Scientist: The target is a lipocalin-like domain-containing protein from Lacihabitans: MRLIGSYIFLLFQIASCNSNSDDMVYSKRDTILGKWQLFETCISPGNACVLRKVKDGVIIEFKANGEYLVSNSNKGDGAFECGGKYEVFEIQTNPSQQAIEFRPSCNKALWTHRLVFNENNTININPLCIEECRYTFKPVD

The starting nanobody, numbered sequentially along its chain, is: EVQLVESGGGLVQAGESLRLSCAASGSIKNIFYTGWYRQPPGKQREGVAAIPQGKQKQYAESVKGRFAISKANAKNTVYLQMNSLRPEDTAVYYCKVFSREGEYWGQGTQVTVSS

Predicted complex (target, then binder):
């Protein structure tokens, strides 16, 4: 009798048990869904970027139906002036990069940002600056 | 395979002007932005000016009021008008197009500003 069946059974058992734990907010680190709050920026004026903490930053909620909502936004916040529709996609670079397109409902603008999932359960949603710029968001409830 | 080719560099005296051009060999679709970067001698490459898709032009602080970026869409060409040049503007200037299909860079054109 071959051992192949036993290994497959164990793998399926482990994956099924852990995917729906009480830590679902943290286990969705590979998806953008849910609420995120800007808490840190690092923006370069031409040299190394300047790290700054953000108090009461914009809150973005990404929904499974392709809509996003914003709160704590300011006039002139570009993609985050109001909610609208979003799409996550890959750019064909080497290695490939994730990006996110925003279509705010309050105007006809279209915004493209780079998207990075970080090891510490934060994400970067970075505008396309002439210098590198980073906007770091933490998960919130 | 689309290539970007810069032209218009050269040697000029301080206070003079140059106009750089960047022509694409073909059409690039779904452009997020087009811009100019420069690498001064012994320094890292730095951003100079950009035109984000449908957005306001961006300029580095060191060039605001002196440099102007523009596009001729019918020619697939982007320009950098450089006025009131200074010795510190000496660099290799690169154009960049960033699109859904990837990043495109030119090979660069030398600008040298003598005092």
């Amino acid at each position: 009798m071959r051992l192949i069946g036993s290994y497959i059974f164990l793998l399926f058992q482990i994956a099924s048990c852990n995917s729906n734990s009480d830590d679902m907010v943290y286990s969705k680190r590979d998806t953008i869904l849910g609420k995120w709050q800007l808490f840190e920026t690092c923006i370069s004026p031409g040299n190394a970027c300047v790290l700054r903490k953000v108090k009461d930053g914009v809150i973005i909620e990404f929904k499974a139906n392709g809509e996003y909502l914003v709160s704590n936004s300011n006039k002139g916040d570009g993609a985050f002036e109001c909610g609208g529709k979003y799409e996550v996609f890959e750019i064909q670079t080497n290695p490939s990069q994730q990006a996110i397109e925003f279509r705010p409902s309050c105007n006809k603008a279209l915004w493209t940002h780079r998207l990075v999932f970080n090891e510490n359960n934060t994400i970067n949603i970075n505008p396309l600056c002439i210098e590198e710029c980073r906007y770091t968001f933490k998960p919130v409830d | 395979e689309v290539q970007l080719v810069e032209s218009g560099g050269g040697l000029v005296q301080a206070g003079e002007s140059l106009r750089l051009s960047c022509a694409a060999s073909g059409s690039i679709k779904n452009i997020f932005y087009t811009g100019w970067y420069r690498q001064p001698p012994g320094k890292q490459r730095e951003g100079v000016a950009a035109i984000p898709q449908g957005k306001q032009k961006q300029y580095a602080e060191s060039v605001k009021g002196r440099f102007a970026i523009s596009k001729a869409n019918a020619k697939n060409t982007v320009y950098l008008q450089m006025n009131s040049l200074r010795p510190e503007d000496t660099a290799v200037y690169y154009c960049k197009v960033f699109s859904r299909e990837g990043e495109y860079w030119g090979q660069g054109t030398q600008v040298t500003v003598s005092s």

All structures and binding outcomes here are predictions, with no measurements behind them.

What does Phe32Leu, in the binder's CDR1, do?

Colleague: It gives a predicted gain and becomes the current lead. Leucine keeps phenylalanine's contacts with target Phe89, Ile91 and Thr112 but leaves Leu128. Binder Arg100 also gains a salt bridge to target Glu101 and a backbone hydrogen bond with Gln92, so the smaller hydrophobic side chain may let CDR3 settle more closely.

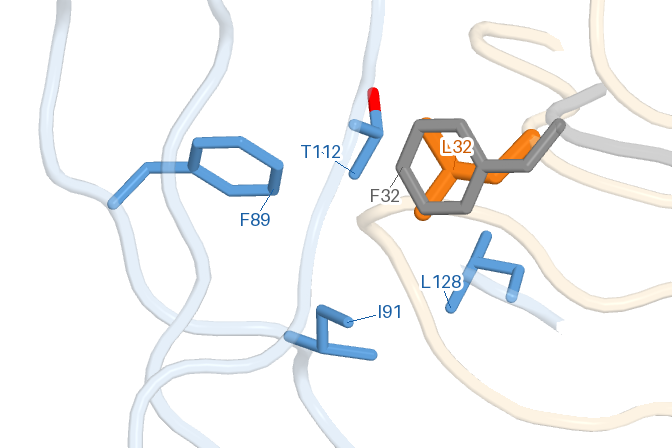
Phe32Leu is shown with the old side chain gray, the new one orange, and target Phe89, Ile91, Thr112 and Leu128 blue. Dashes in these pictures mark polar contacts in a single prediction; only those that persist from model to model count as bonds in the text.

Scientist: What about Tyr33Ile/Gln58Trp, in CDR1 and CDR2?

Colleague: That design ranks far lower and is dropped. Ile33 still meets target Leu128, and Trp58 lies against Ile130, but glutamine's hydrogen bonds to the backbone of those residues disappear. The binder shifts, separating its Ala60 from target Glu131 and its Glu103 from target Thr93. The missing hydrogen bonds may matter, though neither mutation is isolated.

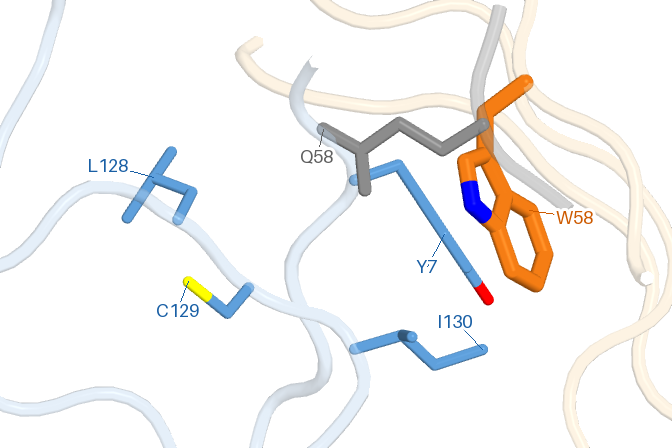
Gln58Trp is shown beside target Leu128, Cys129 and Ile130.

Scientist: And Tyr33Gly alone?

Colleague: It is predicted to be harmless, but brings no gain, so tyrosine stays. Glycine gives up the ring's contact with target Leu128, which suggests that this contact contributes little.

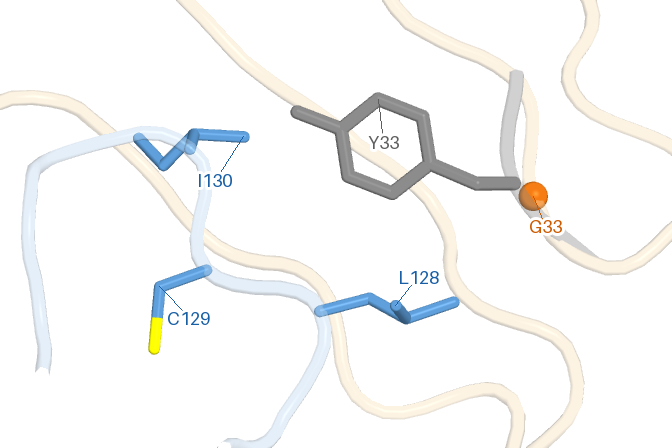
Tyr33Gly appears with target Leu128, Cys129 and Ile130.

Scientist: How does Arg100Phe fare in CDR3?

Colleague: It brings a large predicted loss. In the current lead, arginine forms salt bridges with target Glu87 and Glu101, rests against Phe89 and hydrogen-bonds through its backbone to Gln92. Phenylalanine cannot pair with those acids, a plausible cause, but the design has no reliable modelled pose to inspect.

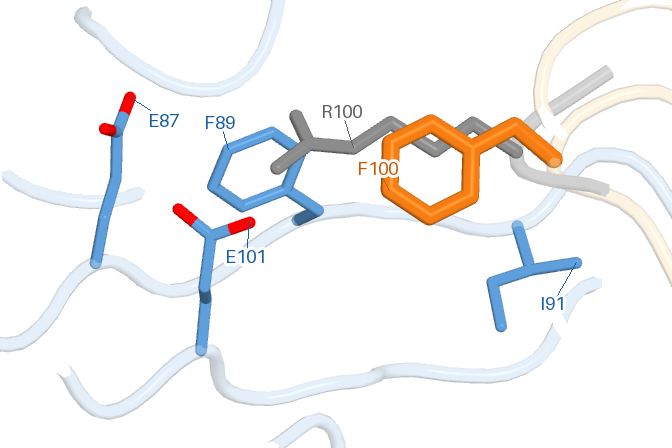
Arg100Phe is drawn among target Glu87, Phe89, Ile91 and Glu101.

Scientist: What happens with a small polar residue there, Arg100Thr?

Colleague: It is expected to hurt badly, so arginine stays. Threonine preserves the contact with target Phe89 and the backbone bond to Gln92, but the salt bridges go, as do the contacts of binder Ala60 and Glu103. That points to arginine's charge and reach as its main assets.

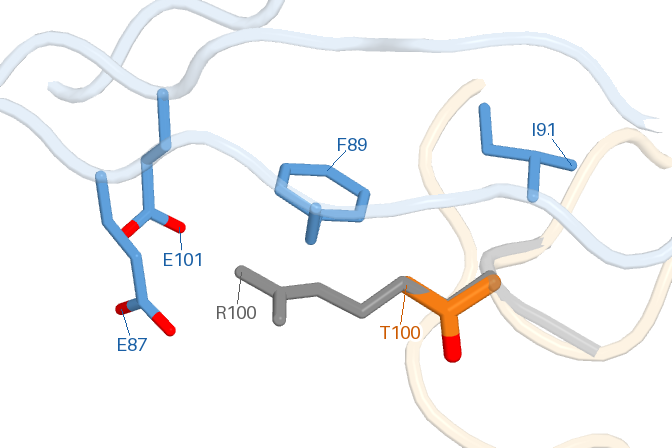
Arg100Thr appears beside target Glu87, Phe89, Ile91 and Glu101.

Scientist: And Gln58Leu/Phe98Asp, spanning CDR2 and CDR3?

Colleague: The pair is predicted to diminish binding and is set aside. Leu58 touches target Cys129 instead of Ile130 and lacks glutamine's hydrogen bonds. Asp98 forms a salt bridge with target Arg114, replacing the ring's packing against Ile91, Arg114 and Leu128. Binder Tyr37 and Ala50 also lose target Ile130, and binder Lys55 loses Trp111. The new charge pair apparently cannot cover these losses.

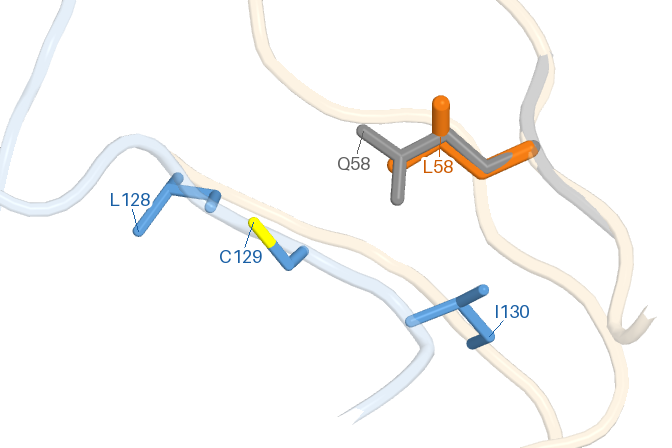
Gln58Leu is drawn with target Leu128, Cys129 and Ile130.

Scientist: What comes of Ser99Thr/Arg100Leu in CDR3?

Colleague: It ranks far below the current lead. Ser99 only grazes target Ile91, whereas Arg100 holds the target's glutamates. No dependable pose emerges, so the new contacts are unknown. Losing arginine could explain the result, although a contribution from Thr99 cannot be excluded.

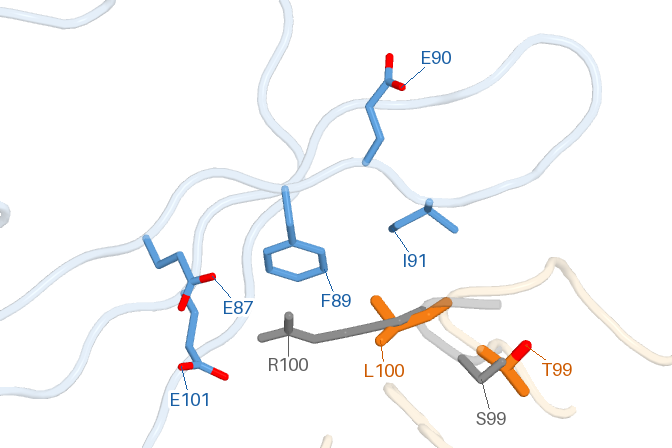
Ser99Thr/Arg100Leu is shown near target Glu87, Phe89, Ile91 and Glu101.

Scientist: How about Phe98Leu?

Colleague: It is predicted to boost binding and joins Leu32 in the current lead. Leucine keeps the contact with target Ile91 while giving up those with Arg114 and Leu128. A smaller aliphatic group may fit this patch more comfortably, but the contacts alone do not explain the gain.

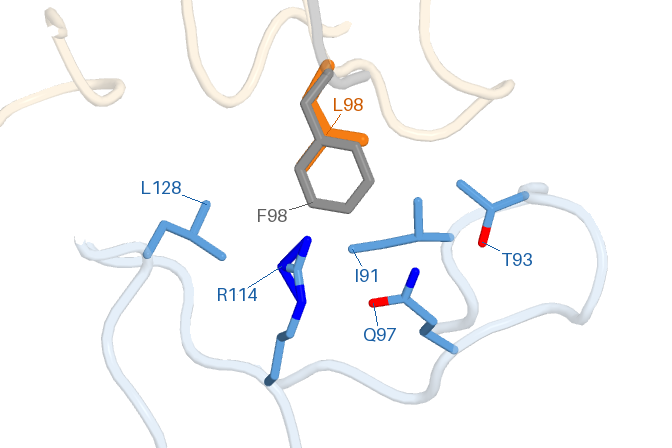
Phe98Leu appears among target Ile91, Thr93, Arg114 and Leu128.

Scientist: What does reversing a charge in the binder's CDR3 with Glu101Arg do?

Colleague: The ranking hardly moves, and the mutation is not kept. Either side chain only brushes target Gln92, so charge seems unimportant at this edge. Binder Gln58 picks up a contact with target Cys129 without evident benefit.

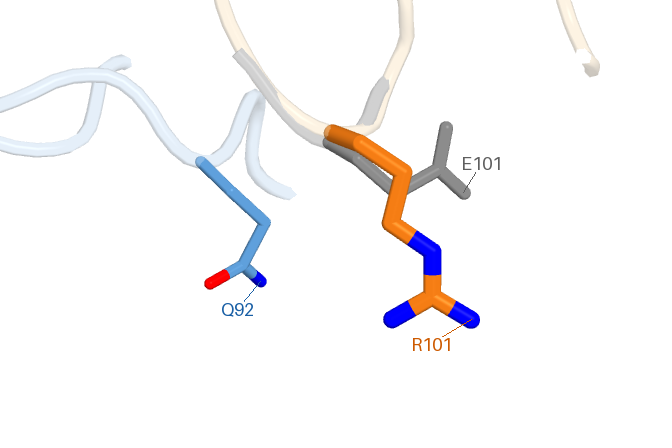
Binder Glu101Arg is shown beside target Gln92.

Scientist: And Lys55Asp/Glu101Thr, in CDR2 and CDR3?

Colleague: They are predicted to be neutral together, leaving the current lead unchanged. In this background neither lysine nor aspartate at 55 holds a lasting target contact, and Thr101 skims target Gln92 just as glutamate does. Binder Gln58 again reaches target Cys129. Both mutated positions look tolerant.

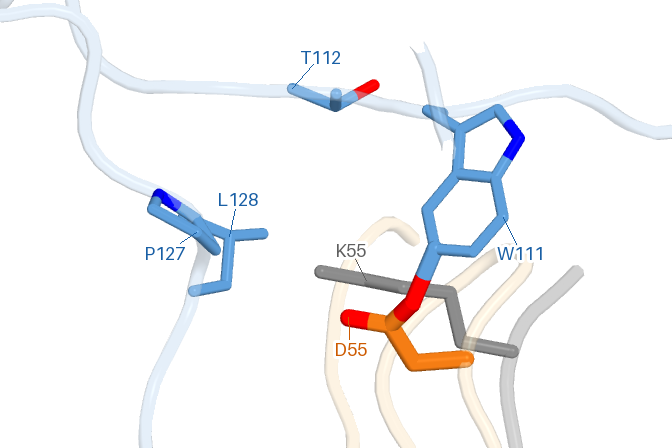
Lys55Asp is drawn with target Trp111, Thr112, Pro127 and Leu128.

Scientist: What about Gly54Ser/Leu98Phe, which alters CDR2 and restores the CDR3 ring?

Colleague: It ranks about level, so Gly54 and Leu98 stay. Where glycine scarcely reaches target Leu110, serine makes a backbone hydrogen bond with it and leans on Trp111. Phe98 contacts target Thr93 and Leu128 as well as Ile91. Binder Leu32 trades target Phe89 for Leu128, and binder Lys96 no longer sits near the like charge of target Arg114. Serine might offset a cost of phenylalanine, but no design tests it alone.

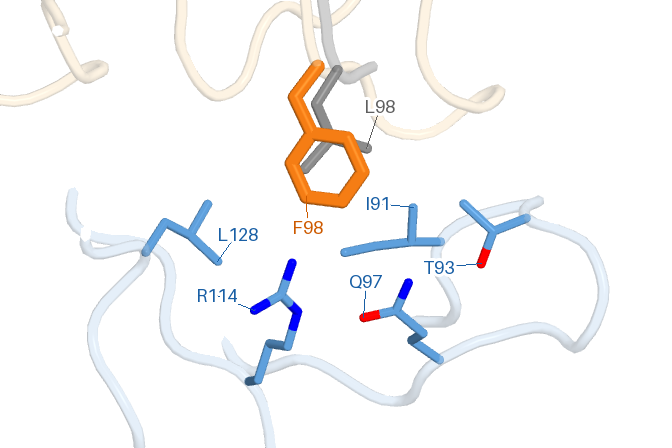
Leu98Phe is shown among target Ile91, Thr93, Arg114 and Leu128.

Scientist: What follows from removing a side chain with Arg100Gly?

Colleague: A large predicted loss, so it is discarded. The backbone bond to target Gln92 survives, but the salt bridges to Glu87 and Glu101 and the packing against Phe89 vanish. The backbone interaction seems unable to stand in for the side chain.

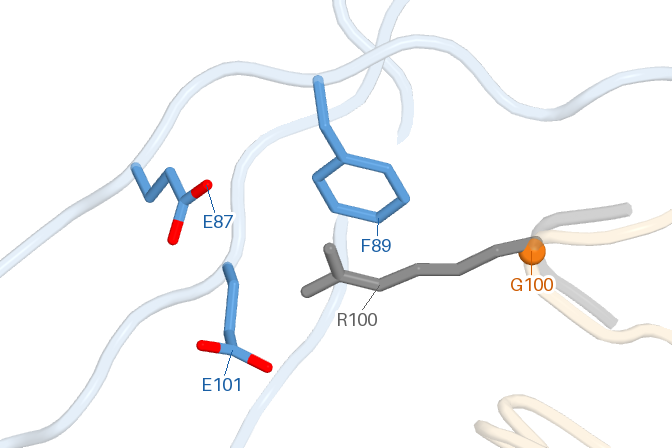
Arg100Gly appears with target Glu87, Phe89 and Glu101.

Scientist: And Tyr59Phe/Arg100Ser?

Colleague: This pair is predicted to be harmful and is not adopted. Position 59, in CDR2, makes only glancing contact with target Ile130 with either ring. Ser100 retains the backbone bond to target Gln92 but loses the glutamates and Phe89, while binder Leu98 gains target Leu128. Given the single mutations at 100, arginine's removal is the likelier cause.

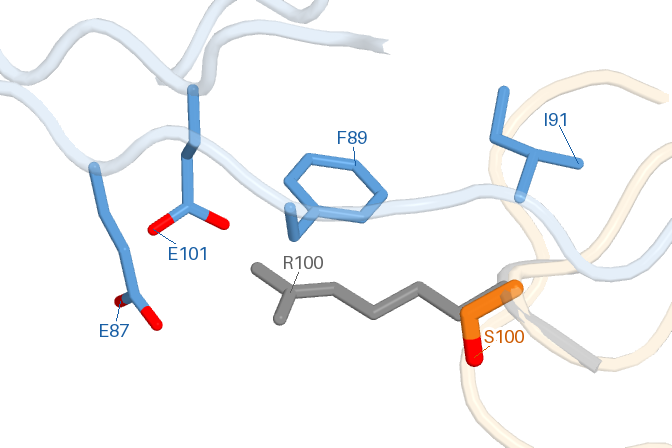
Arg100Ser is drawn beside target Glu87, Phe89, Ile91 and Glu101.

Scientist: How does Tyr59Glu compare?

Colleague: It is expected to make little difference, and the current lead stands. Glutamate, like tyrosine, hardly reaches target Ile130, probably why such different chemistry is tolerated.

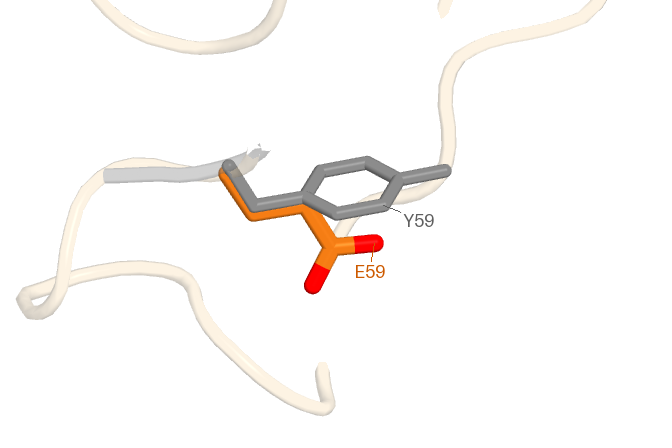
Tyr59Glu is shown with no target residue close enough to draw.

Scientist: Back in CDR1, what does Leu32Gly do?

Colleague: It is predicted to diminish binding sharply, so leucine stays. Leucine covers target Phe89, Ile91 and Thr112, whereas glycine merely brushes Thr112 and Leu128. Binder Leu98 gains target Leu128, but that apparently cannot make up for leaving this largely hydrophobic patch uncovered.

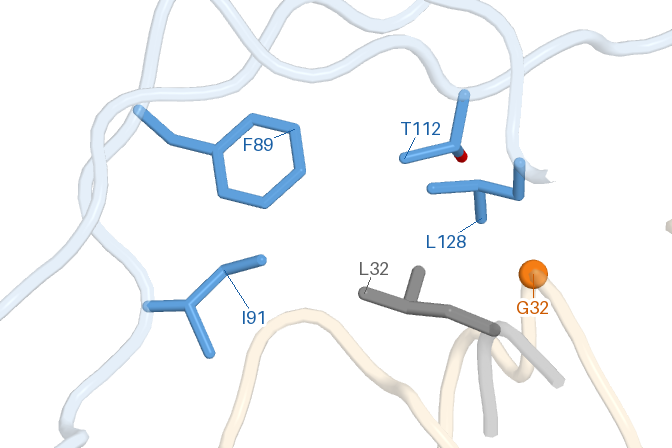
Leu32Gly appears among target Phe89, Ile91, Thr112 and Leu128.

Scientist: And Tyr33Met/Pro52Ala, in CDR1 and CDR2?

Colleague: The design ranks higher and becomes the current lead. Methionine takes over tyrosine's contact with target Leu128, while alanine loses proline's faint touch on that residue. Binder Gln56 now hydrogen-bonds to the backbone of target Leu110 and rests against Trp111. Binder Gln58 adds target Cys129, though binder Ala50 loses Ile130. Removing proline may let CDR2 adjust, but the effects of the two mutations cannot be separated.

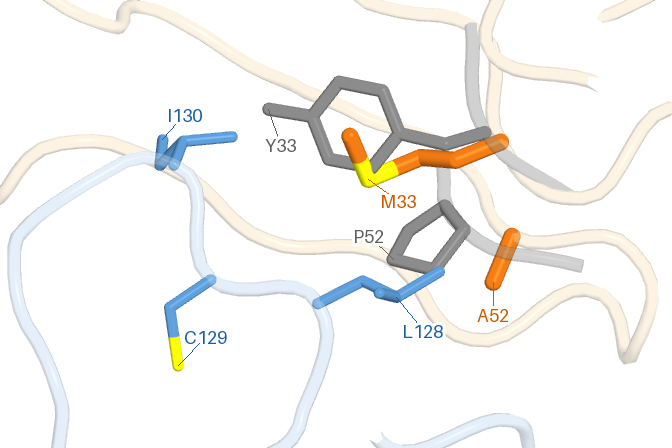
Tyr33Met/Pro52Ala is shown beside target Leu128, Cys129 and Ile130.

Scientist: Which design is best overall?

Colleague: The one carrying Phe32Leu/Tyr33Met/Pro52Ala/Phe98Leu, which ranks far higher than the start and has a confidently predicted interface. Its sequence is: EVQLVESGGGLVQAGESLRLSCAASGSIKNILMTGWYRQPPGKQREGVAAIAQGKQKQYAESVKGRFAISKANAKNTVYLQMNSLRPEDTAVYYCKVLSREGEYWGQGTQVTVSS

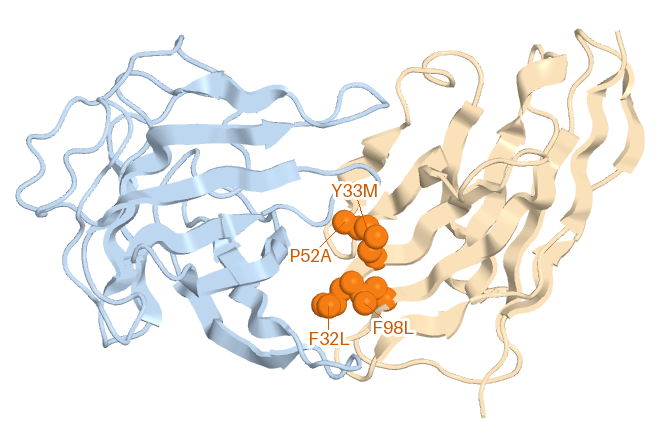
The whole final complex shows the target in pale blue and the binder in pale orange, with side chains that differ from the start as orange spheres.

Scientist: So what does this target want from a binder?

Colleague: The predictions favor arginine at binder position 100, long and positive enough to lie along target Phe89 and pair with Glu87 and Glu101. They favor medium-sized hydrophobic side chains at 32 and 98, around target Ile91, with leucine ranking above phenylalanine at each. Gln58 looks worth keeping for its hydrogen bonds to the backbone of target Leu128 and Ile130, although its replacements come only alongside other mutations. Met33 and Ala52 are favored as a pair, with Gln56 then engaging target Leu110 and Trp111.

The predictions argue against replacing Arg100 or stripping the side chain from 32 and, less certainly, against a hydrophobic residue at 58 or aspartate at 98. Binder positions 55, 59 and 101 accept changes of charge with little predicted effect.